Designing a minibinder against a Leptospira transcriptional regulator

A leucine, flanked by a glycine and a lysine, sits in a loop on the target, a transcriptional regulator from Leptospira (the sequence may be just one domain of it). Facing it is a helical minibinder of 82 residues. Every structure and binding effect described here is computed, and nothing has been measured.

Target sequence: MEFVKFKALVANKIKEIRLKKKITQEGAAGLKIGVRTYQRIESGETSPNIESIFVIARNLGVHPKEIFDVSLEEKTKTQSNKEK

Starting binder sequence: SAAVERAMRAIDPTFRAIRRAVRRAKKGGGKDVRRAIRKTKNAIRLFRRLARAVRKDPSLRNRLLFYIERLEEILAELRARQ

Computed backbone of the complex, before any changes:
Amino acid sequence: MEFVKFKALVANKIKEIRLKKKITQEGAAGLKIGVRTYQRIESGETSPNIESIFVIARNLGVHPKEIFDVSLEEKTKTQSNKEK
Amino acid sequence: SAAVERAMRAIDPTFRAIRRAVRRAKKGGGKDVRRAIRKTKNAIRLFRRLARAVRKDPSLRNRLLFYIERLEEILAELRARQ
Repeated sequence: MEFVKFKALVANKIKEIRLKKKITQEGAAGLKIGVRTYQRIESGETSPNIESIFVIARNLGVHPKEIFDVSLEEKTKTQSNKEK
Repeated sequence: SAAVERAMRAIDPTFRAIRRAVRRAKKGGGKDVRRAIRKTKNAIRLFRRLARAVRKDPSLRNRLLFYIERLEEILAELRARQ
């Protein structure tokens, strides 16, 4: 899996968790992250550093591992299907 | 419920006001620090009232309690700068 795709999956997972819990972007950013910075993270535009991951996970009420619980697809599977 | 809707509406404006007040206190003098303390104390009182009002929604109540803890941390930091 390419990093660009992984970053997008993590960003989408953060958004899914936030929406399921009915937390606004202001609430997910909390008092430590600027709301514009949070929005860039949630859109996949900016990679969150470890501190941001900690803060977001805490504000969403989840273990950080849940943010990374994304499906890992490999290009090898796609290439194998083309050979068949 | 009306209590849940009232609580949800209050969260974002409160966070915006506290972020602004804290930013000013970092760059300003003692009057800005005192103002940020006052606003943070008011936010804590507001969220305590809202948490009591949404008892039937434990998830939202617990979120408000978590926010109060974060606000209390901010208050302690501000008081240390007086």

That leucine is target L31, which the binder meets with its first and third helices. Each design below carries one binder mutation and is compared with the parent, the best design up to that point.

1. Q: Does R63→I, in helix 3, leave the binder's predicted affinity intact? A: No, it drops sharply. Binder R63 hydrogen-bonds to the backbone of target K21 and rests against target I23. Isoleucine is shorter and cannot donate that bond, which may be why the design has no reliable pose.

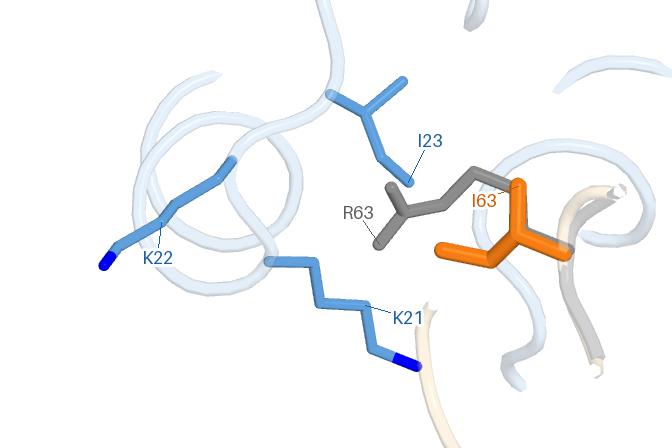
R63→I overlaid on the parent's pose near target K21, K22 and I23, with the old side chain gray, the new one orange and target residues blue. Throughout, dashed lines are the polar contacts of just the one model drawn; the text goes by what most predictions agree on, which may be fewer bonds.

2. Q: Would swapping the parent for the E77→L design improve predicted binding? A: No, it is a setback. Binder E77, in helix 3, forms a salt bridge with target K32. Leucine offers the lysine no countercharge, and the model cannot place this binder with confidence.

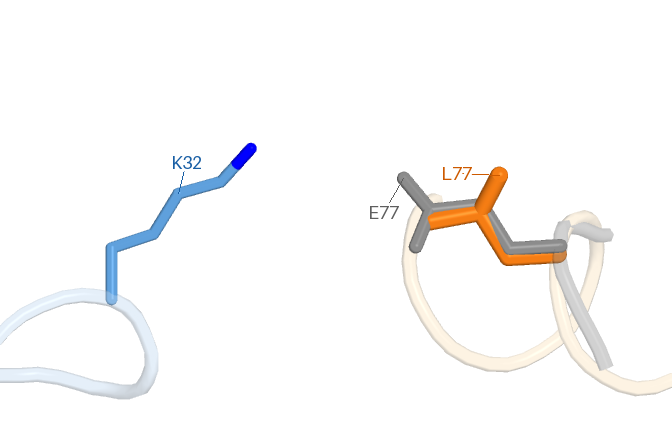
E77→L beside target K32.

3. Q: Does D12→N, in helix 1, do anything to predicted binding? A: Yes, it weakens it greatly. Binder D12 hydrogen-bonds to target T24 and touches both T24 and E26. Asparagine is similar in size and can also form hydrogen bonds, yet no dependable pose emerges. A charged acceptor may suit the threonine better, but the contacts do not settle this.

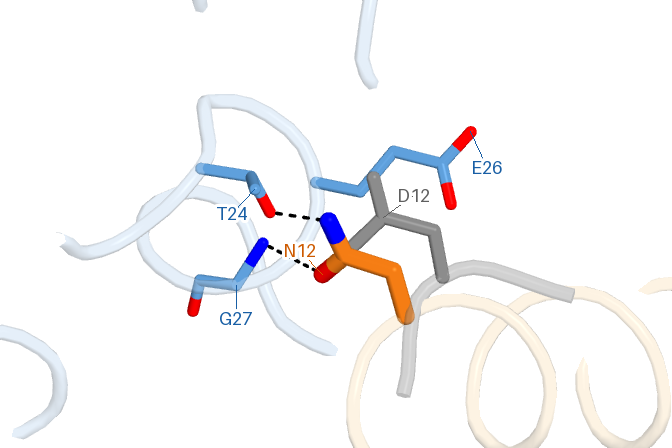
D12→N with target T24, E26 and G27.

4. Q: Could F66→A, in helix 3, cost the binder some of its modelled grip? A: Yes, the grip loosens greatly. The ring of binder F66 lies against target R58 and N59. Alanine leaves only a methyl group, probably too little to cover that surface, and the pose becomes uncertain.

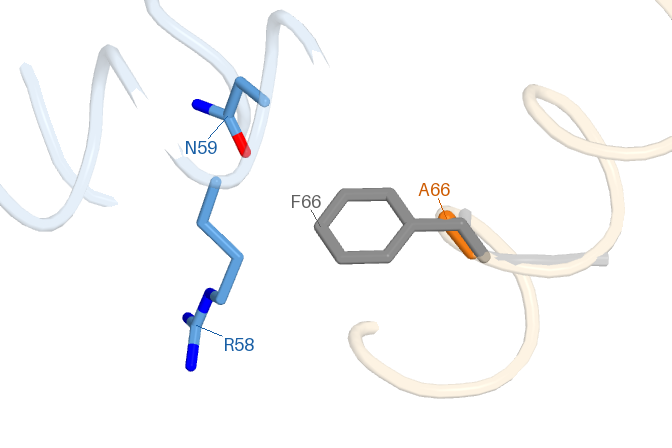
F66→A overlaid on the parent's pose near target R58 and N59.

5. Q: How does E77→S alter the computed interaction? A: The interaction is diminished. The salt bridge to target K32 goes, and serine makes no lasting contact. Binder R63 also loses its bond to the target K21 backbone, and binder R70 its packing against target R58. Since polar and nonpolar replacements both fare worse, the charge seems to matter in this pose.

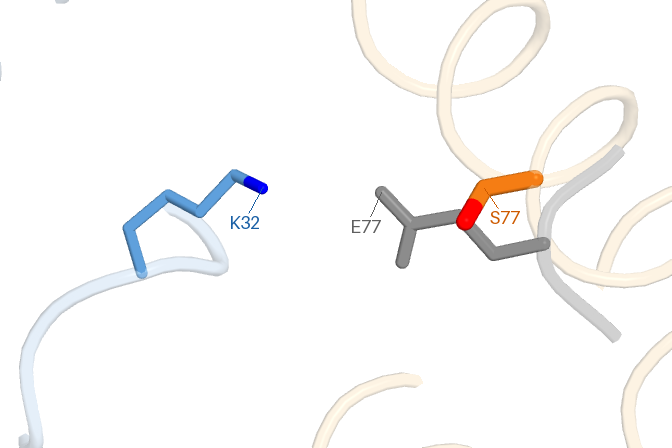
E77→S beside target K32.

6. Q: Does predicted affinity survive R19→W, in helix 1? A: No, it falls steeply. Binder R19 hydrogen-bonds to the backbone of target E26 and G30 and forms a salt bridge with E26. A rigid, neutral tryptophan is unlikely to reproduce that network, and the design finds no convincing pose.

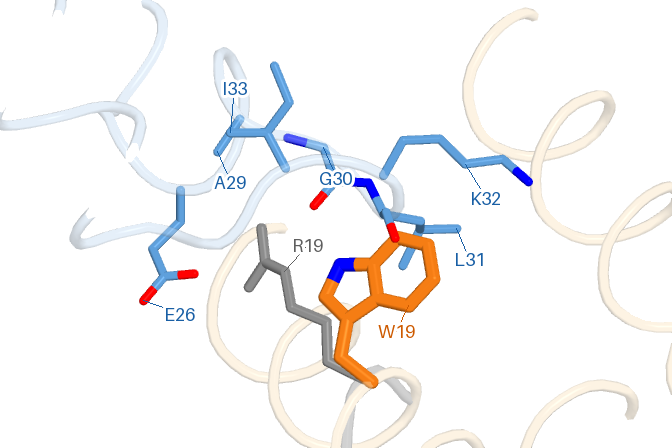
R19→W overlaid on the parent's pose near target E26, G30 and L31.

7. Q: Would trading the parent for F66→Y give a better predicted binder? A: No, it is a large setback. Tyrosine adds only a hydroxyl to the ring that lies against target R58 and N59, yet the pose is no longer trustworthy. There may be no room or partner for that group, though the contacts cannot show this.

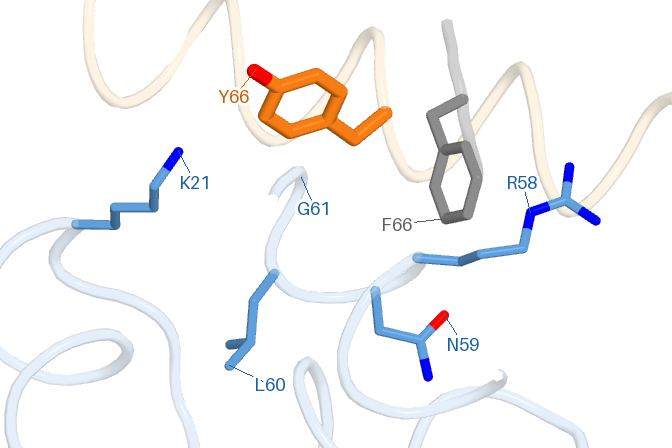
F66→Y with target R58, N59 and L60.

8. Q: Does R70→N, in helix 3, have any effect on predicted binding? A: Yes, it strengthens it greatly. Binder R70 presses against target R58, bringing two positive charges together. The smaller, neutral N70 instead nestles against target L31 and K32, and the pose shifts. Binder R63 now bonds to the backbone of target N59 and reaches target G61.

There are costs around target E26: binder D12 and F15 stop packing against it, D12 brings a like charge close, and binder R19 loses its salt bridge. Relief of the arginine repulsion, together with the new fit, plausibly outweighs these. This design becomes the parent.

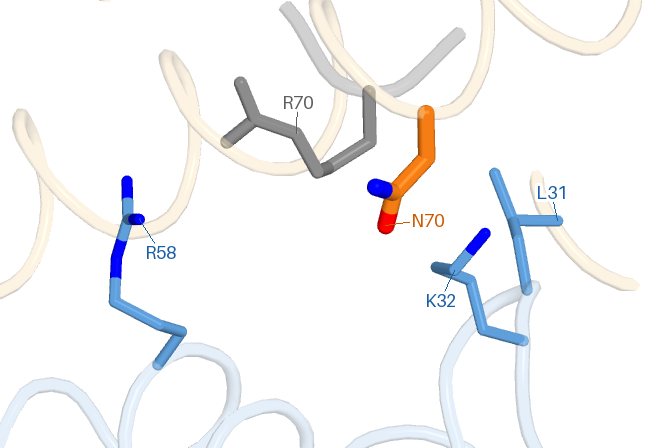
R70→N with target L31, K32 and R58.

9. Q: Could N70→T loosen the binder's predicted hold? A: Yes, it loosens. Threonine keeps the contact with target K32 but loses target L31. Binder R19 regains its salt bridge with target E26, and binder F66 gains contact with target N59, without making up the difference. Threonine is also neutral, so asparagine's shape appears to count as well.

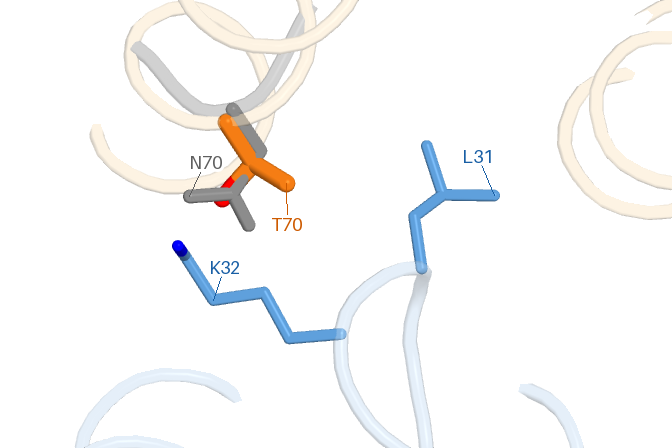
N70→T with target L31 and K32.

10. Q: How does R63→L change the modelled interaction? A: It is greatly diminished. In this parent, binder R63 lies along target I23, N59, L60 and G61 and hydrogen-bonds to the N59 backbone. Leucine, like isoleucine earlier, yields no credible pose, suggesting that nonpolar bulk cannot replace a long hydrogen-bond donor.

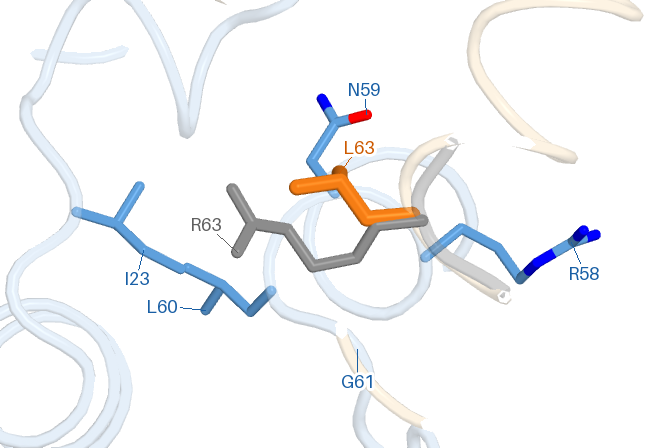
R63→L overlaid on the parent's pose near target I23, N59, L60 and G61.

11. Q: Does R63→Q preserve predicted affinity? A: No, it drops sharply. Glutamine can donate hydrogen bonds, but of arginine's contacts it keeps only target I23. Binder Y67 also loses its bond to the target N59 backbone. New packing by binder M8 against target K22, and by binder D12 and F15 against target E26, does not compensate. Arginine's reach or charge is probably needed.

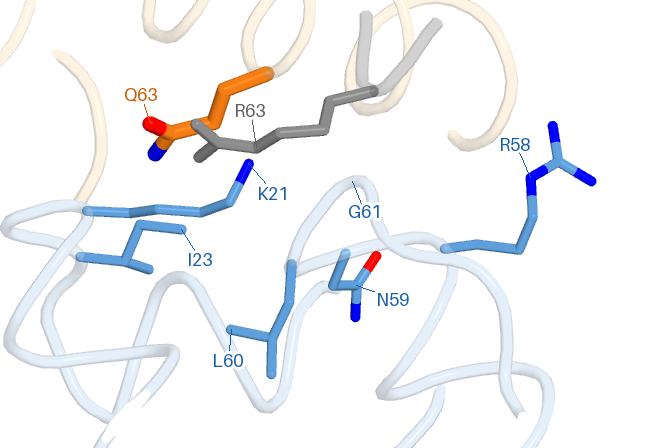
R63→Q with target I23, N59, L60 and G61.

12. Q: Would replacing the parent with E73→K, in helix 3, improve computed binding? A: No, it is a step back. In the shifted pose, binder E73 forms a salt bridge with target K32. Lysine puts a positive charge beside that same residue, presumably turning attraction into repulsion.

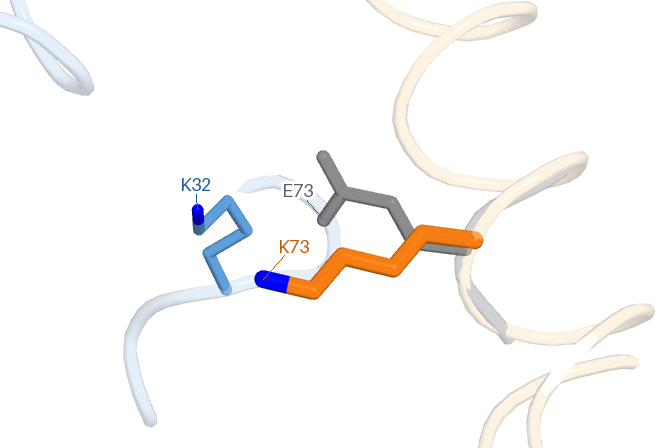
E73→K beside target K32.

13. Q: Does N70→Y matter to predicted binding? A: Yes, it weakens it greatly, and the binder's placement becomes doubtful. Binder N70 fits against target L31 and K32, where a tyrosine ring may be too large. With arginine and threonine also doing worse, the position seems to prefer a compact, neutral side chain that still reaches L31.

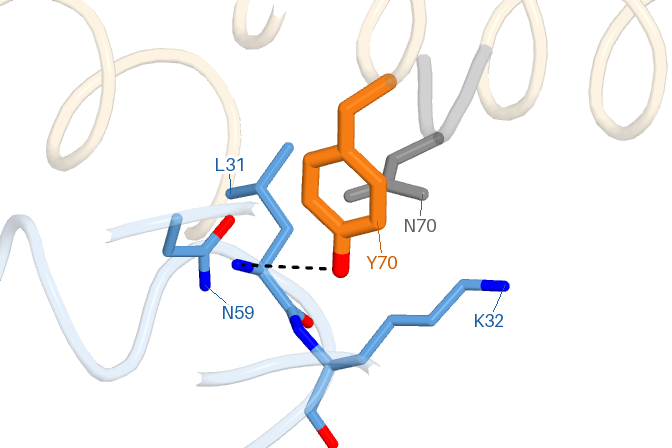
N70→Y with target L31, K32 and N59.

14. Q: Could F66→D reduce the binder's modelled grip? A: Yes, by a wide margin. In this parent, binder F66 covers target F54, V55 and R58. Aspartate forms a salt bridge with R58 but gives up the two nonpolar neighbors. Binder R19 loses its bond to the target E26 backbone, binder R63 leaves target G61, and binder Y67 switches its backbone bond from target N59 to G27. One ion pair apparently cannot repay the lost packing.

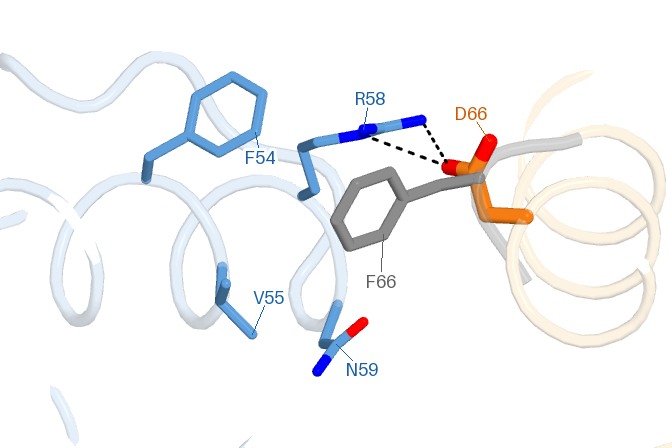
F66→D with target F54, V55 and R58.

15. Q: How does F15→L, in helix 1, alter the predicted interaction? A: The interaction is enhanced. Binder F15 touches target G27, G30 and L31, whereas leucine touches only L31. Elsewhere, binder F66 gains target N59, and binder E69 forms a salt bridge with target R58. Binder Y67 leaves N59 to bond with the target G27 backbone, and binder R16 stops packing against target E26. The smaller side chain may let the binder settle better while keeping its nonpolar contact. This design becomes the parent.

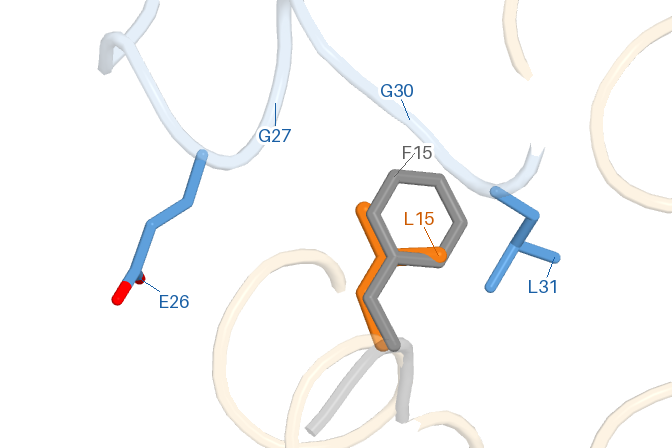
F15→L with target G27, G30 and L31.

16. Q: Is predicted affinity intact after R63→N? A: No, it falls steeply. Asparagine only grazes target R58, N59 and G61, losing arginine's backbone bond to N59 and its packing against target I23 and L60. Binder S59 also loses its hydrogen bonds to target K21 and the G61 backbone. Again, a shorter, neutral side chain seems unable to span this stretch.

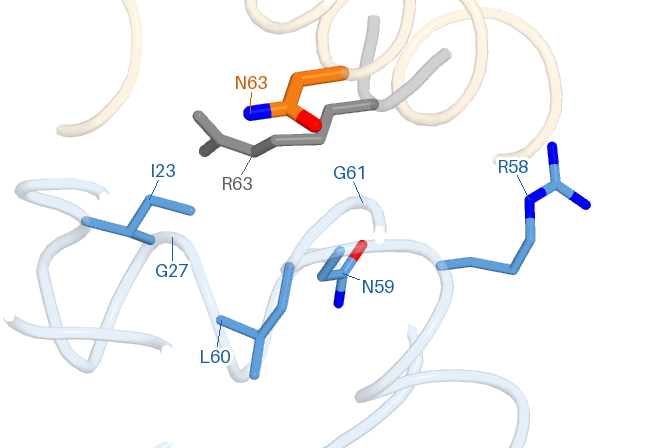
R63→N with target I23, R58, N59 and G61.

17. Q: Would exchanging the parent for R16→K, in helix 1, improve predicted binding? A: No, it is a lateral change. Binder R16 forms a salt bridge with target E26, while lysine keeps the charge but makes no persistent contact. That bridge therefore appears to contribute little, and the parent stays.

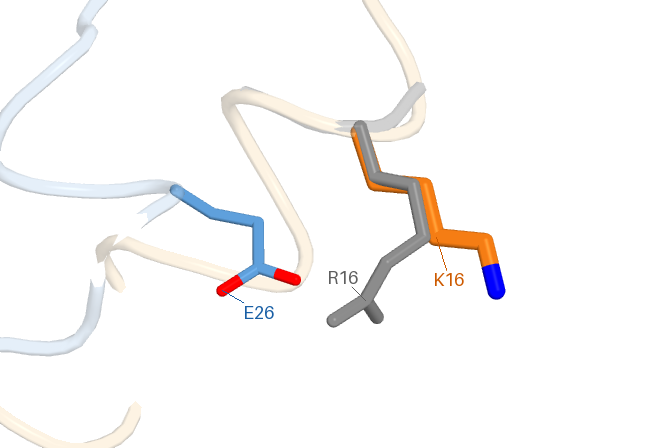
R16→K beside target E26.

The best design carries R70→N and F15→L. It is predicted to bind far better than the start, and its interface is modelled with confidence.

Final binder sequence: SAAVERAMRAIDPTLRAIRRAVRRAKKGGGKDVRRAIRKTKNAIRLFRRLARAVRKDPSLRNRLLFYIENLEEILAELRARQ

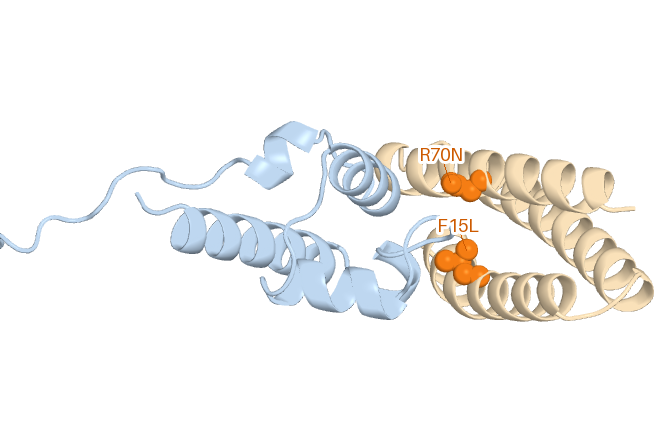
The final complex, with the target pale blue, the binder pale orange and the side chains that differ from the start as orange spheres.

The predictions favor a snug cover for target L31, made by binder L15, I18, N70, L71 and I74. Leucine is preferred to phenylalanine at 15, and asparagine to arginine, threonine or tyrosine at 70. Binder position 66 favors phenylalanine, which ends up against target F54, V55, R58 and N59; shrinking it, charging it or adding a hydroxyl is heavily penalized.

They also favor a long, charged donor at binder 63, where arginine reaches the target N59 backbone and outperforms every replacement tried. Binder R19, bonded to the backbone of target E26 and G30, and binder D12, bonded to target T24, look worth keeping, though each faces only one alternative. Binder 16 tolerates lysine.

Finally, the predictions favor glutamates near the target's positive side chains: binder E73 for target K32 (E77 in the starting pose), while binder E69, never mutated, pairs with target R58. They disfavor positive charge beside either residue, a bulky ring at binder 70, and giving up nonpolar packing for a single salt bridge.